Substitutions in a minibinder against a CopG family transcriptional regulator

Target, a CopG family regulator from Alphaproteobacteria (possibly one domain of it): MKPRHNIYIDADTSAELEVLAARPGTSKSAIISDALRHYLRHRGANALDEAFRIRLDRLSRESALVRRDIDVLTESLAFFVRLYLTFNAHTPVPDKATQAVANERYQKFIEQVGRQIAGGRKSFESDETEAEQ

Starting binder, 86 residues: SKERIEELFEEFQELMKEISEKQPEDDEGWPELAAAFAALDESDSEEVQKEIEDLFDEMEEILADLKKLKREARRVLEEIMEELAQ

The predicted pose of the binder on its target:
């Protein structure tokens, strides 16, 4: 047994419904039932689709941040390797005072790289100019 | 120490190789996920929804692996700097 519903529909929509219901093999009740069934089915699908979209967006953003952090680490190592090779290419072994200065410079540089990796949104959003070394 | 520094460089290179193998080629993200999401409109089948969920889970696991490799690469870099400071 089908439950009965009473509803008010604006005049323009009601007129269009009358035209459609005049076709053979249909009725107002069939048209409304089909439209409501379609709405109810897609209402649930839209919520699921939104959840997947949010999940995809988060995955994409986090992946891009990881890639950027890896690029900074790679550049830091490359810079360090160049300094190390340059330093050793001019043998002999530096004295302790020279090594202490070099170590301080390295520590300051690494602290700067660490701040960029852990920095705010500006550090992660657009760093086409972060190629300074 | 020179031998230790060389071992650390080799470890870093191995980590970078593993990261490169797992990472997407560019900033397009995860095209398989994007395609699956874009194709999700006529699915009210629990089987299709579960397949999409499994694909998301797999890609999120890859991301978690990449985050772990990044932390390991940072640790190795810090050890290299510490060794050179001696």
């Amino acid at each position: 047994m089908k439950p009965r519903h009473n509803i008010y529909i604006d005049a323009d929509t009601s007129a269009e419904l009358e035209v459609l219901a005049a076709r053979p093999g249909t009725s107002k009740s069939a048209i409304i039932s089909d439209a409501l069934r379609h709405y109810l089915r897609h209402r649930g699908a839209n919520a699921l689709d939104e959840a997947f979209r949010i999940r995809l967006d988060r995955l994409s953003r986090e992946s891009a941040l990881v890639r950027r952090d890896i690029d900074v680490l790679t550049e830091s190592l490359a810079f360090f390797v160049r300094l190390y090779l340059t330093f050793n290419a001019h043998t002999p072994v530096p004295d302790k005072a020279t090594q202490a200065v070099a170590n301080e410079r390295y520590q300051k540089f690494i602290e700067q790289v660490g701040r960029q990796i852990a920095g705010g949104r500006k550090s992660f959003e657009s760093d086409e100019t972060e190629a300074e070394q | 120490s020179k031998e230790r520094i060389e071992e650390l460089f080799e470890e870093f290179q191995e980590l970078m190789k593993e990261i490169s193998e797992k990472q997407p080629e560019d900033d397009e993200g995860w095209p398989e996920l994007a395609a699956a999401f874009a194709a999700l409109d006529e699915s009210d089948s629990e089987e299709v929804q579960k397949e999409i969920e499994d694909l998301f889970d797999e890609m999120e696991e890859i991301l978690a692996d990449l985050k772990k490799l990044k932390r390991e690469a940072r640790r190795v870099l810090e050890e290299i700097m510490e060794e050179l400071a001696q």

The site lay along a helical stretch of the target, facing the binder's two helices. It ran from target Leu48 and Phe52, past Leu59 and Ile70, to Leu77, Phe80 and Tyr84, with charged Arg55, Glu62, Arg67 and Asp69 along the way. All structures were modelled, and every binding outcome was predicted from the modelled interface rather than measured. Each design was made from, and compared with, the best one so far, called the working design. Substitutions always refer to the binder.

Design 1. Ala85 to Thr, at the end of the second helix, left predicted binding about the same. Alanine had rested against target Asn103, which threonine only grazed, suggesting that this contact mattered little. The starting binder remained the working design.

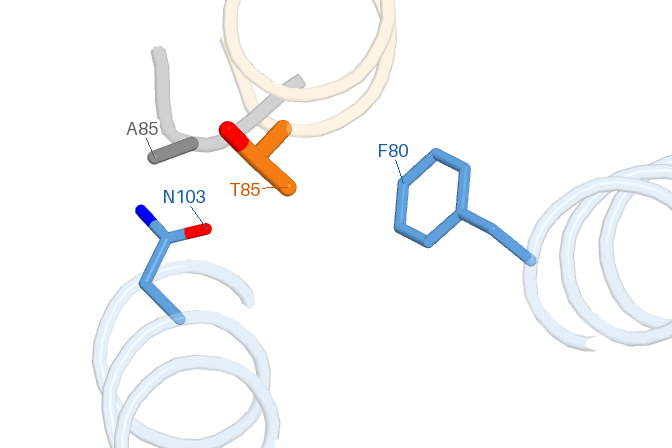
Ala85 to Thr near target Phe80 and Asn103, with the old side chain gray, the new one orange and target residues blue. Only one of the repeated predictions is pictured each time, with dashes for its possible hydrogen bonds; the text follows the consensus of the predictions, so the two can differ.

Design 2. Lys70 to Phe, in the second helix, gave a predicted loss and was dropped. Lysine had lain against target Asp69 and formed a salt bridge with it. The variant could not be placed reliably, but a wholly nonpolar ring was plausibly a poor neighbor for that carboxylate.

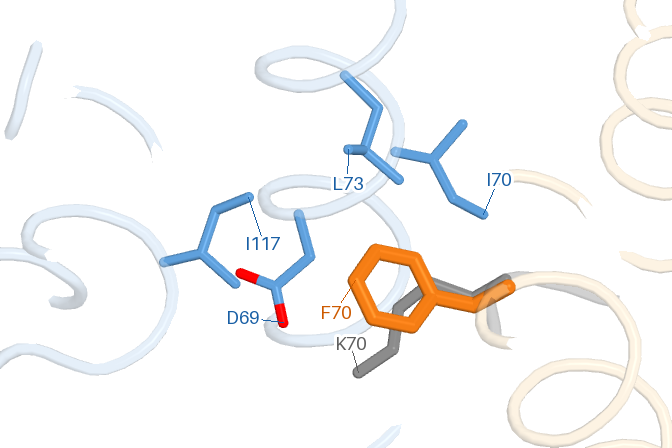
Lys70 to Phe beside target Asp69, Ile70 and Leu73.

Design 3. Lys70 to Tyr was computed to be roughly neutral and was not kept. The salt bridge disappeared, while the ring lay against target Asp69 and Leu73. Charge was apparently dispensable, and the polar hydroxyl may explain why tyrosine fared better than phenylalanine.

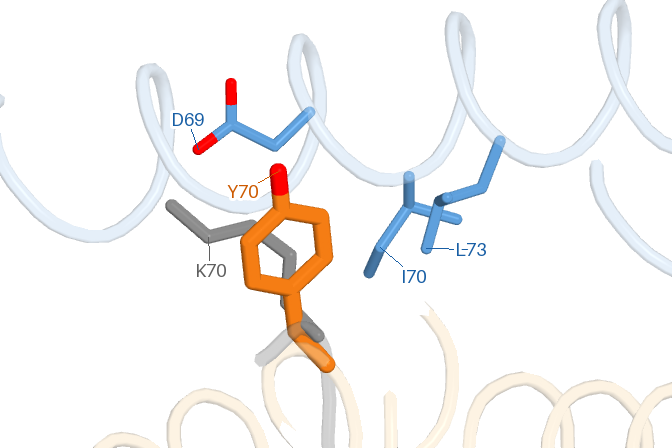
Lys70 to Tyr beside target Asp69, Ile70 and Leu73.

Design 4. Leu63 to Ser, in the second helix, was computed to be unfavorable and was discarded. Leucine had fitted against target Leu59, Glu62 and Ser63. No dependable binding mode emerged for the variant; a small polar side chain probably left this central patch underfilled.

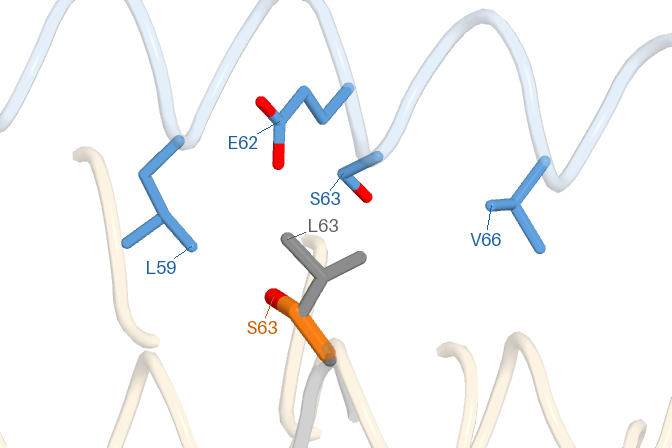
Leu63 to Ser facing target Leu59, Glu62, Ser63 and Val66.

Design 5. Phe12 to Ile, in the first helix, brought a predicted loss and was set aside. The ring had covered target Leu77. With isoleucine the binder's placement was uncertain, so the shorter, branched side chain may have lacked the necessary reach despite being hydrophobic.

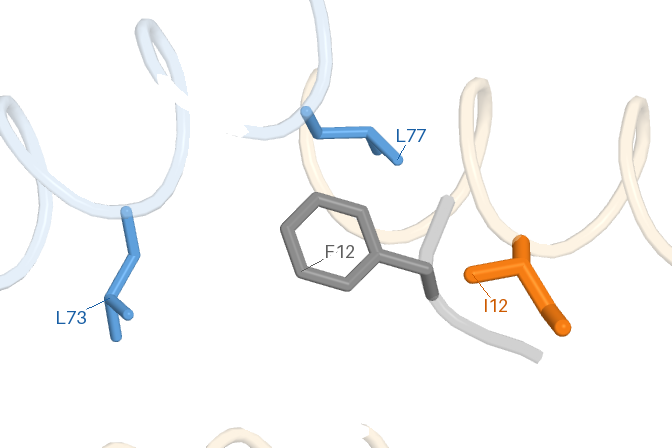
Phe12 to Ile near target Leu73 and Leu77.

Design 6. For Glu25 to Ile, in the first helix, the prediction was a loss, and glutamate stayed. It had only brushed target Arg67, and the variant yielded no trustworthy complex. So faint a contact did not explain the result, although removing negative charge near an arginine may have contributed.

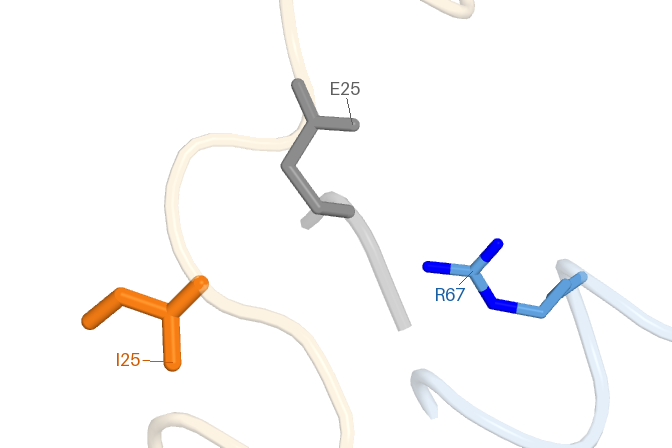
Glu25 to Ile near target Arg67.

Design 7. Asp57 to Gln with Gln86 to Asn produced no clear predicted change, and neither was kept. In the second helix, Gln57 gave up the salt bridge to target Arg55, while the terminal residue 86 stayed marginal to target Gln99. Binder Phe56 and Glu60 picked up target Leu59 as other packing fell away. The Asp57 bridge appeared expendable.

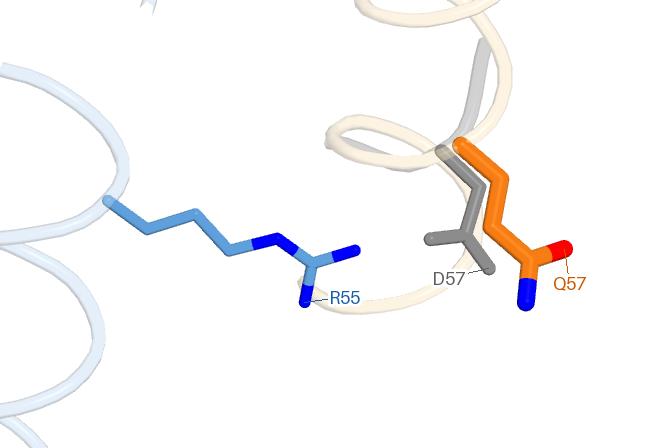
Asp57 to Gln beside target Arg55.

Design 8. Leu84 to Phe, near the end of the second helix, gave a large predicted gain and became the working design. Leucine had touched target Phe80 and Tyr84; phenylalanine kept both and reached Leu83, its broader face plausibly suiting this aromatic patch. Elsewhere, binder Glu6 gained packing and a hydrogen bond with target Tyr84, and binder Leu77 met target Ser76.

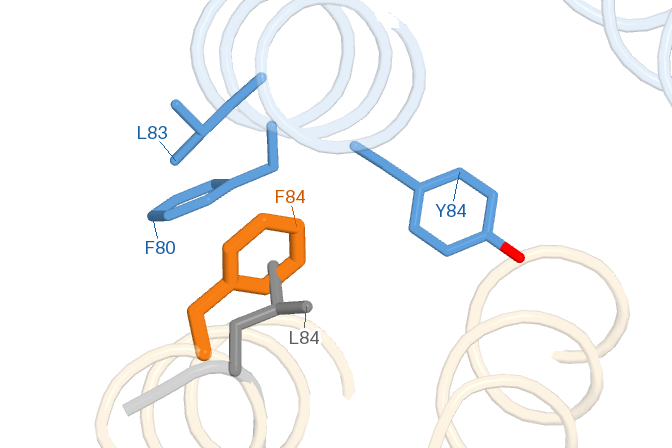
Leu84 to Phe against target Phe80, Leu83 and Tyr84.

Design 9. Asp26 to Glu and Leu40 to Trp, both in the first helix, were together computed to be favorable and were carried forward. Asp26 had scarcely reached target Arg67, whereas the longer glutamate formed a salt bridge with it and a hydrogen bond to target Ser63. Trp40 kept leucine's contact with target Phe52, added Leu48 and hydrogen-bonded to Asp49, a good match for a large ring bearing an NH group. Binder Met16 also gained target Leu73 and Thr74, while binder Pro24 lost its backbone hydrogen bond to target Arg67. Neither substitution could be credited alone.

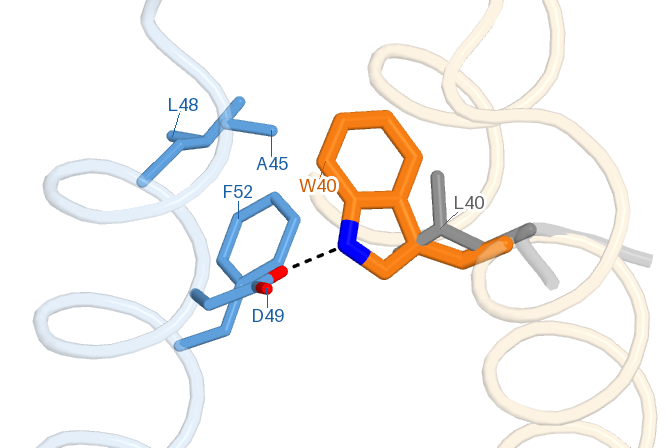
Leu40 to Trp among target Ala45, Leu48, Asp49 and Phe52.

Design 10. With Glu53 to Asn and Lys70 to Arg, both in the second helix, predicted binding held about level, so the working design stood. Asn53 stayed against target Phe52 and added a hydrogen bond to Arg55. Arg70 reproduced lysine's salt bridge with target Asp69, consistent with that position accepting a long, polar-tipped side chain.

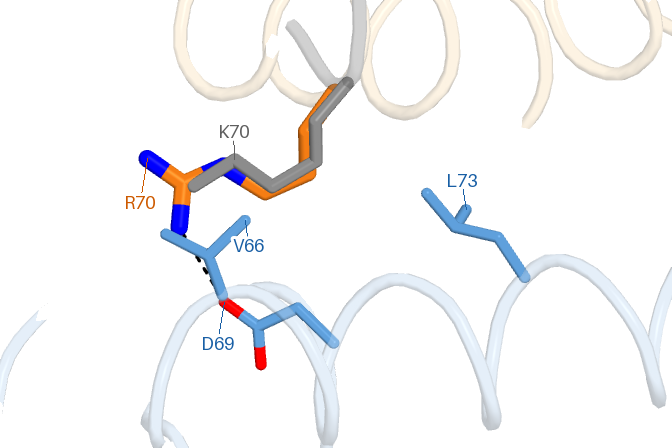
Lys70 to Arg near target Val66, Asp69 and Leu73.

Design 11. Gln13 to Ala with Phe84 to Leu came out roughly neutral in the prediction and was not adopted. Position 13, in the first helix, lost a faint contact with target Leu77. Leu84 retained target Phe80 but lost Leu83 and Tyr106. The contacts did not explain why undoing design 8 cost so little; the accompanying alanine or the substitutions from design 9 may have compensated.

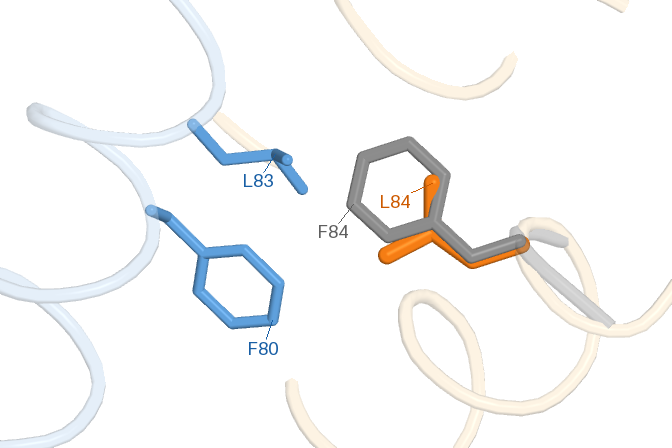
Phe84 to Leu beside target Phe80 and Leu83.

Design 12. Glu47 to Ala, early in the second helix, made little predicted difference and was left behind. Neither side chain had a lasting contact with the target, which probably accounted for the tolerance.

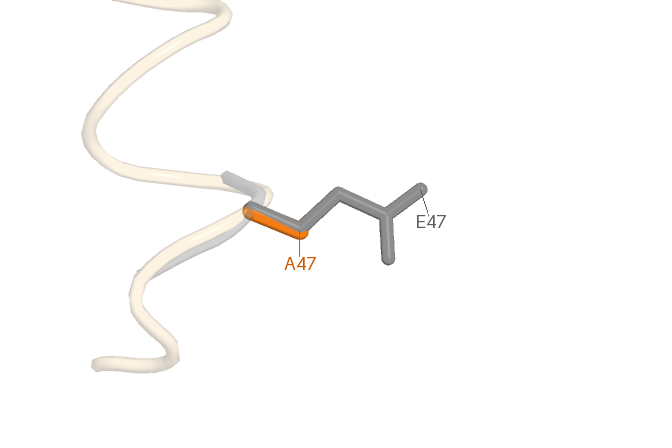
Glu47 to Ala, with no target residue close enough to be drawn.

Design 13. Lys2 to Glu and Glu6 to Ser, at the start of the first helix, were computed to be about neutral and were not retained. Lys2 had skimmed target Tyr84 and Asn88, and Glu6 had packed against and hydrogen-bonded to that tyrosine. Neither replacement engaged the target steadily, suggesting that these edge contacts added little.

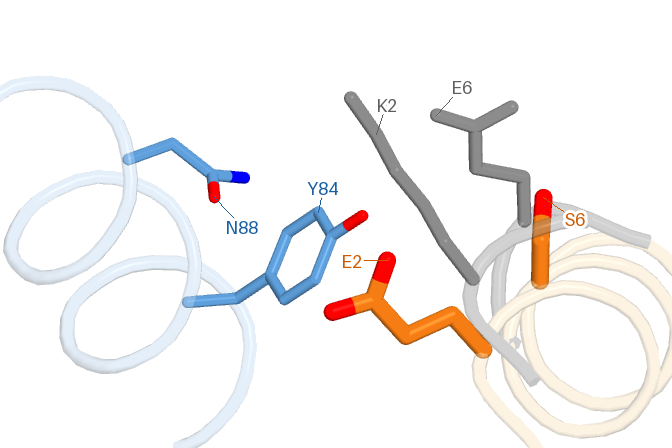
Lys2 to Glu and Glu6 to Ser near target Tyr84 and Asn88.

Design 14. A large predicted loss followed Asp44 to Val with Lys70 to Leu, and both were discarded. Asp44, in the loop between the helices, had touched target Ala45, and Lys70 had paired with target Asp69. The variant had no reliable placement. Another nonpolar residue at position 70 echoed design 2, but the loop substitution could also have been responsible.

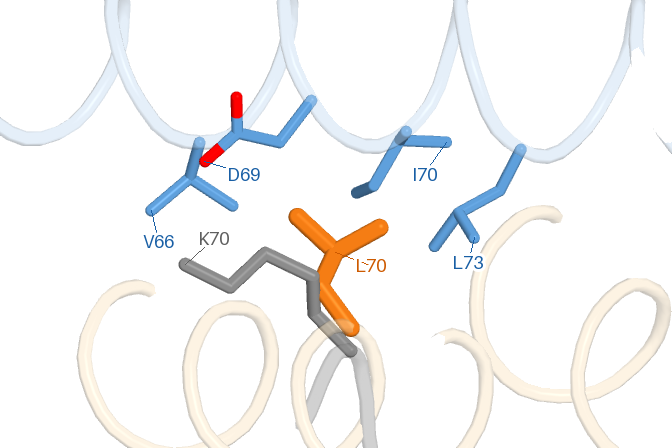
Lys70 to Leu near target Val66, Asp69, Ile70 and Leu73.

Design 15. Phe9 to Gly with Ile80 to Val yielded neither a clear predicted gain nor a loss, and the working design was unchanged. Glycine, in the first helix, gave up the ring's contacts with target Phe80 and Tyr84. Val80, in the second, kept target Phe80 and added Leu77, which binder Leu77 now also reached. This repacking may have offset the missing ring.

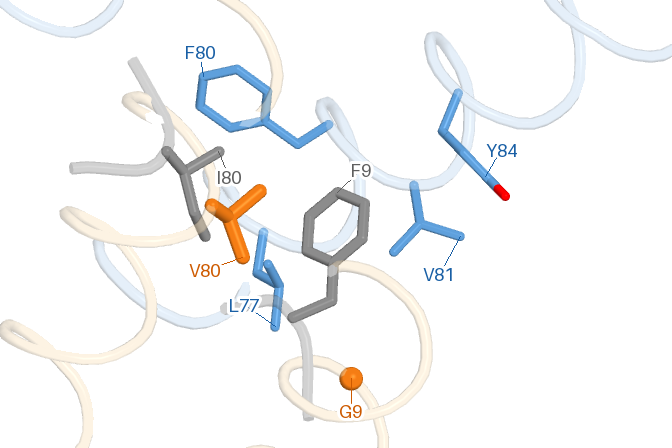
Phe9 to Gly and Ile80 to Val near target Leu77, Phe80, Val81 and Tyr84.

Design 16. Phe9 to Tyr was likewise computed to be near neutral and was not taken up. The ring moved from target Phe80 and Tyr84 to Leu77 and Val81, exchanging one hydrophobic surface for another. Position 9 seemed permissive.

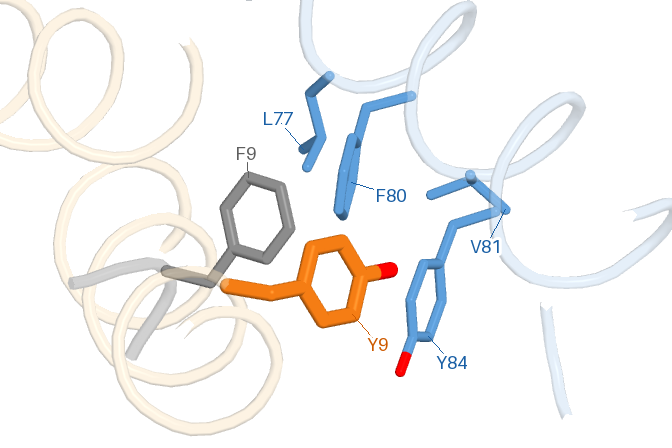
Phe9 to Tyr near target Leu77, Phe80, Val81 and Tyr84.

Design 17. Asp44 to Thr with Glu60 to Gln was computed to be unfavorable and was dropped. Thr44 still touched target Ala45, but Gln60, in the second helix, replaced a salt bridge to target Arg55 with a hydrogen bond. A new contact between binder Arg74 and target Phe124 did not make up the difference. The lost charge pair was a plausible cause, though Asp44 had now been replaced in two losing designs.

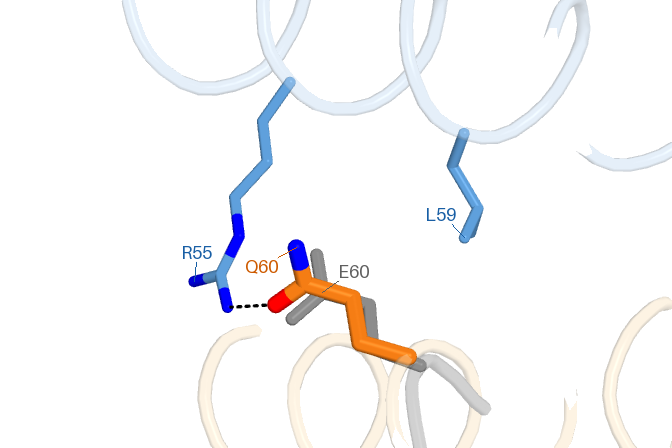
Glu60 to Gln beside target Arg55 and Leu59.

Design 18. Lys17 to Ala with Ala73 to Met delivered a predicted gain and became the working design. Position 17, in the first helix, had no stable target contact either way. In the second helix, Ala73 had hardly reached target Leu73, whereas the long, flexible methionine settled against both Ile70 and Leu73. Binder Phe12 gained target Thr74, and binder Met16 lost target Leu73. Filling this hydrophobic gap was the likelier explanation, although methionine was never tried alone.

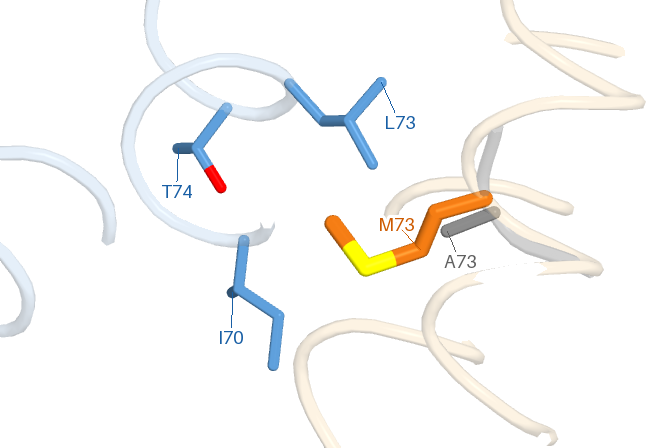
Ala73 to Met against target Ile70, Leu73 and Thr74.

Design 18 was the best overall, with a confidently modelled interface and a large predicted gain over the start. It carried Lys17 to Ala, Asp26 to Glu, Leu40 to Trp, Ala73 to Met and Leu84 to Phe.

Final binder: SKERIEELFEEFQELMAEISEKQPEEDEGWPELAAAFAAWDESDSEEVQKEIEDLFDEMEEILADLKKLKREMRRVLEEIMEEFAQ

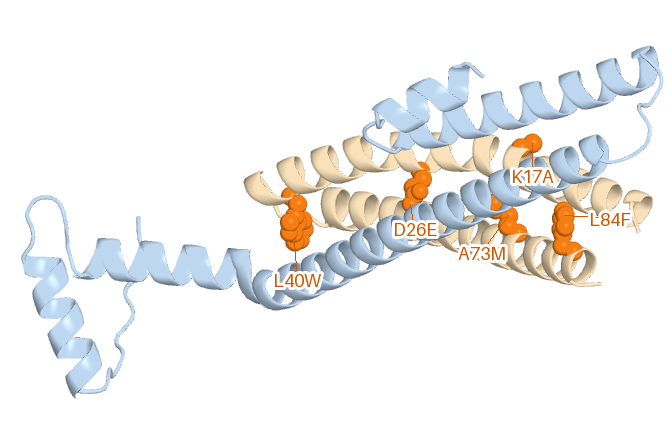
The final complex, with the target pale blue, the binder pale orange and side chains that differ from the start as orange spheres.

The predictions favored sizeable hydrophobic side chains along the length of the target's helical face. Binder Phe12 against target Leu77, and binder Leu63 near target Glu62, Ser63 and Val66, each suffered when made smaller. Binder Phe84 on the patch around target Phe80 gave the only gain from a single substitution, though its advantage was unclear in a later background. Trp40 at target Leu48, Asp49 and Phe52, and Met73 at target Ile70 and Leu73, were each favored as part of a pair.

Around that core, the predictions favored binder Glu26 reaching target Arg67, also as part of a pair, and a polar-tipped residue at binder position 70 facing target Asp69. They argued against wholly nonpolar residues at position 70 and isoleucine at 25, and more tentatively against replacing Asp44 or neutralizing Glu60 opposite target Arg55. Binder positions 2, 6, 9, 47, 57 and 85 tolerated the substitutions tried, with no predicted benefit.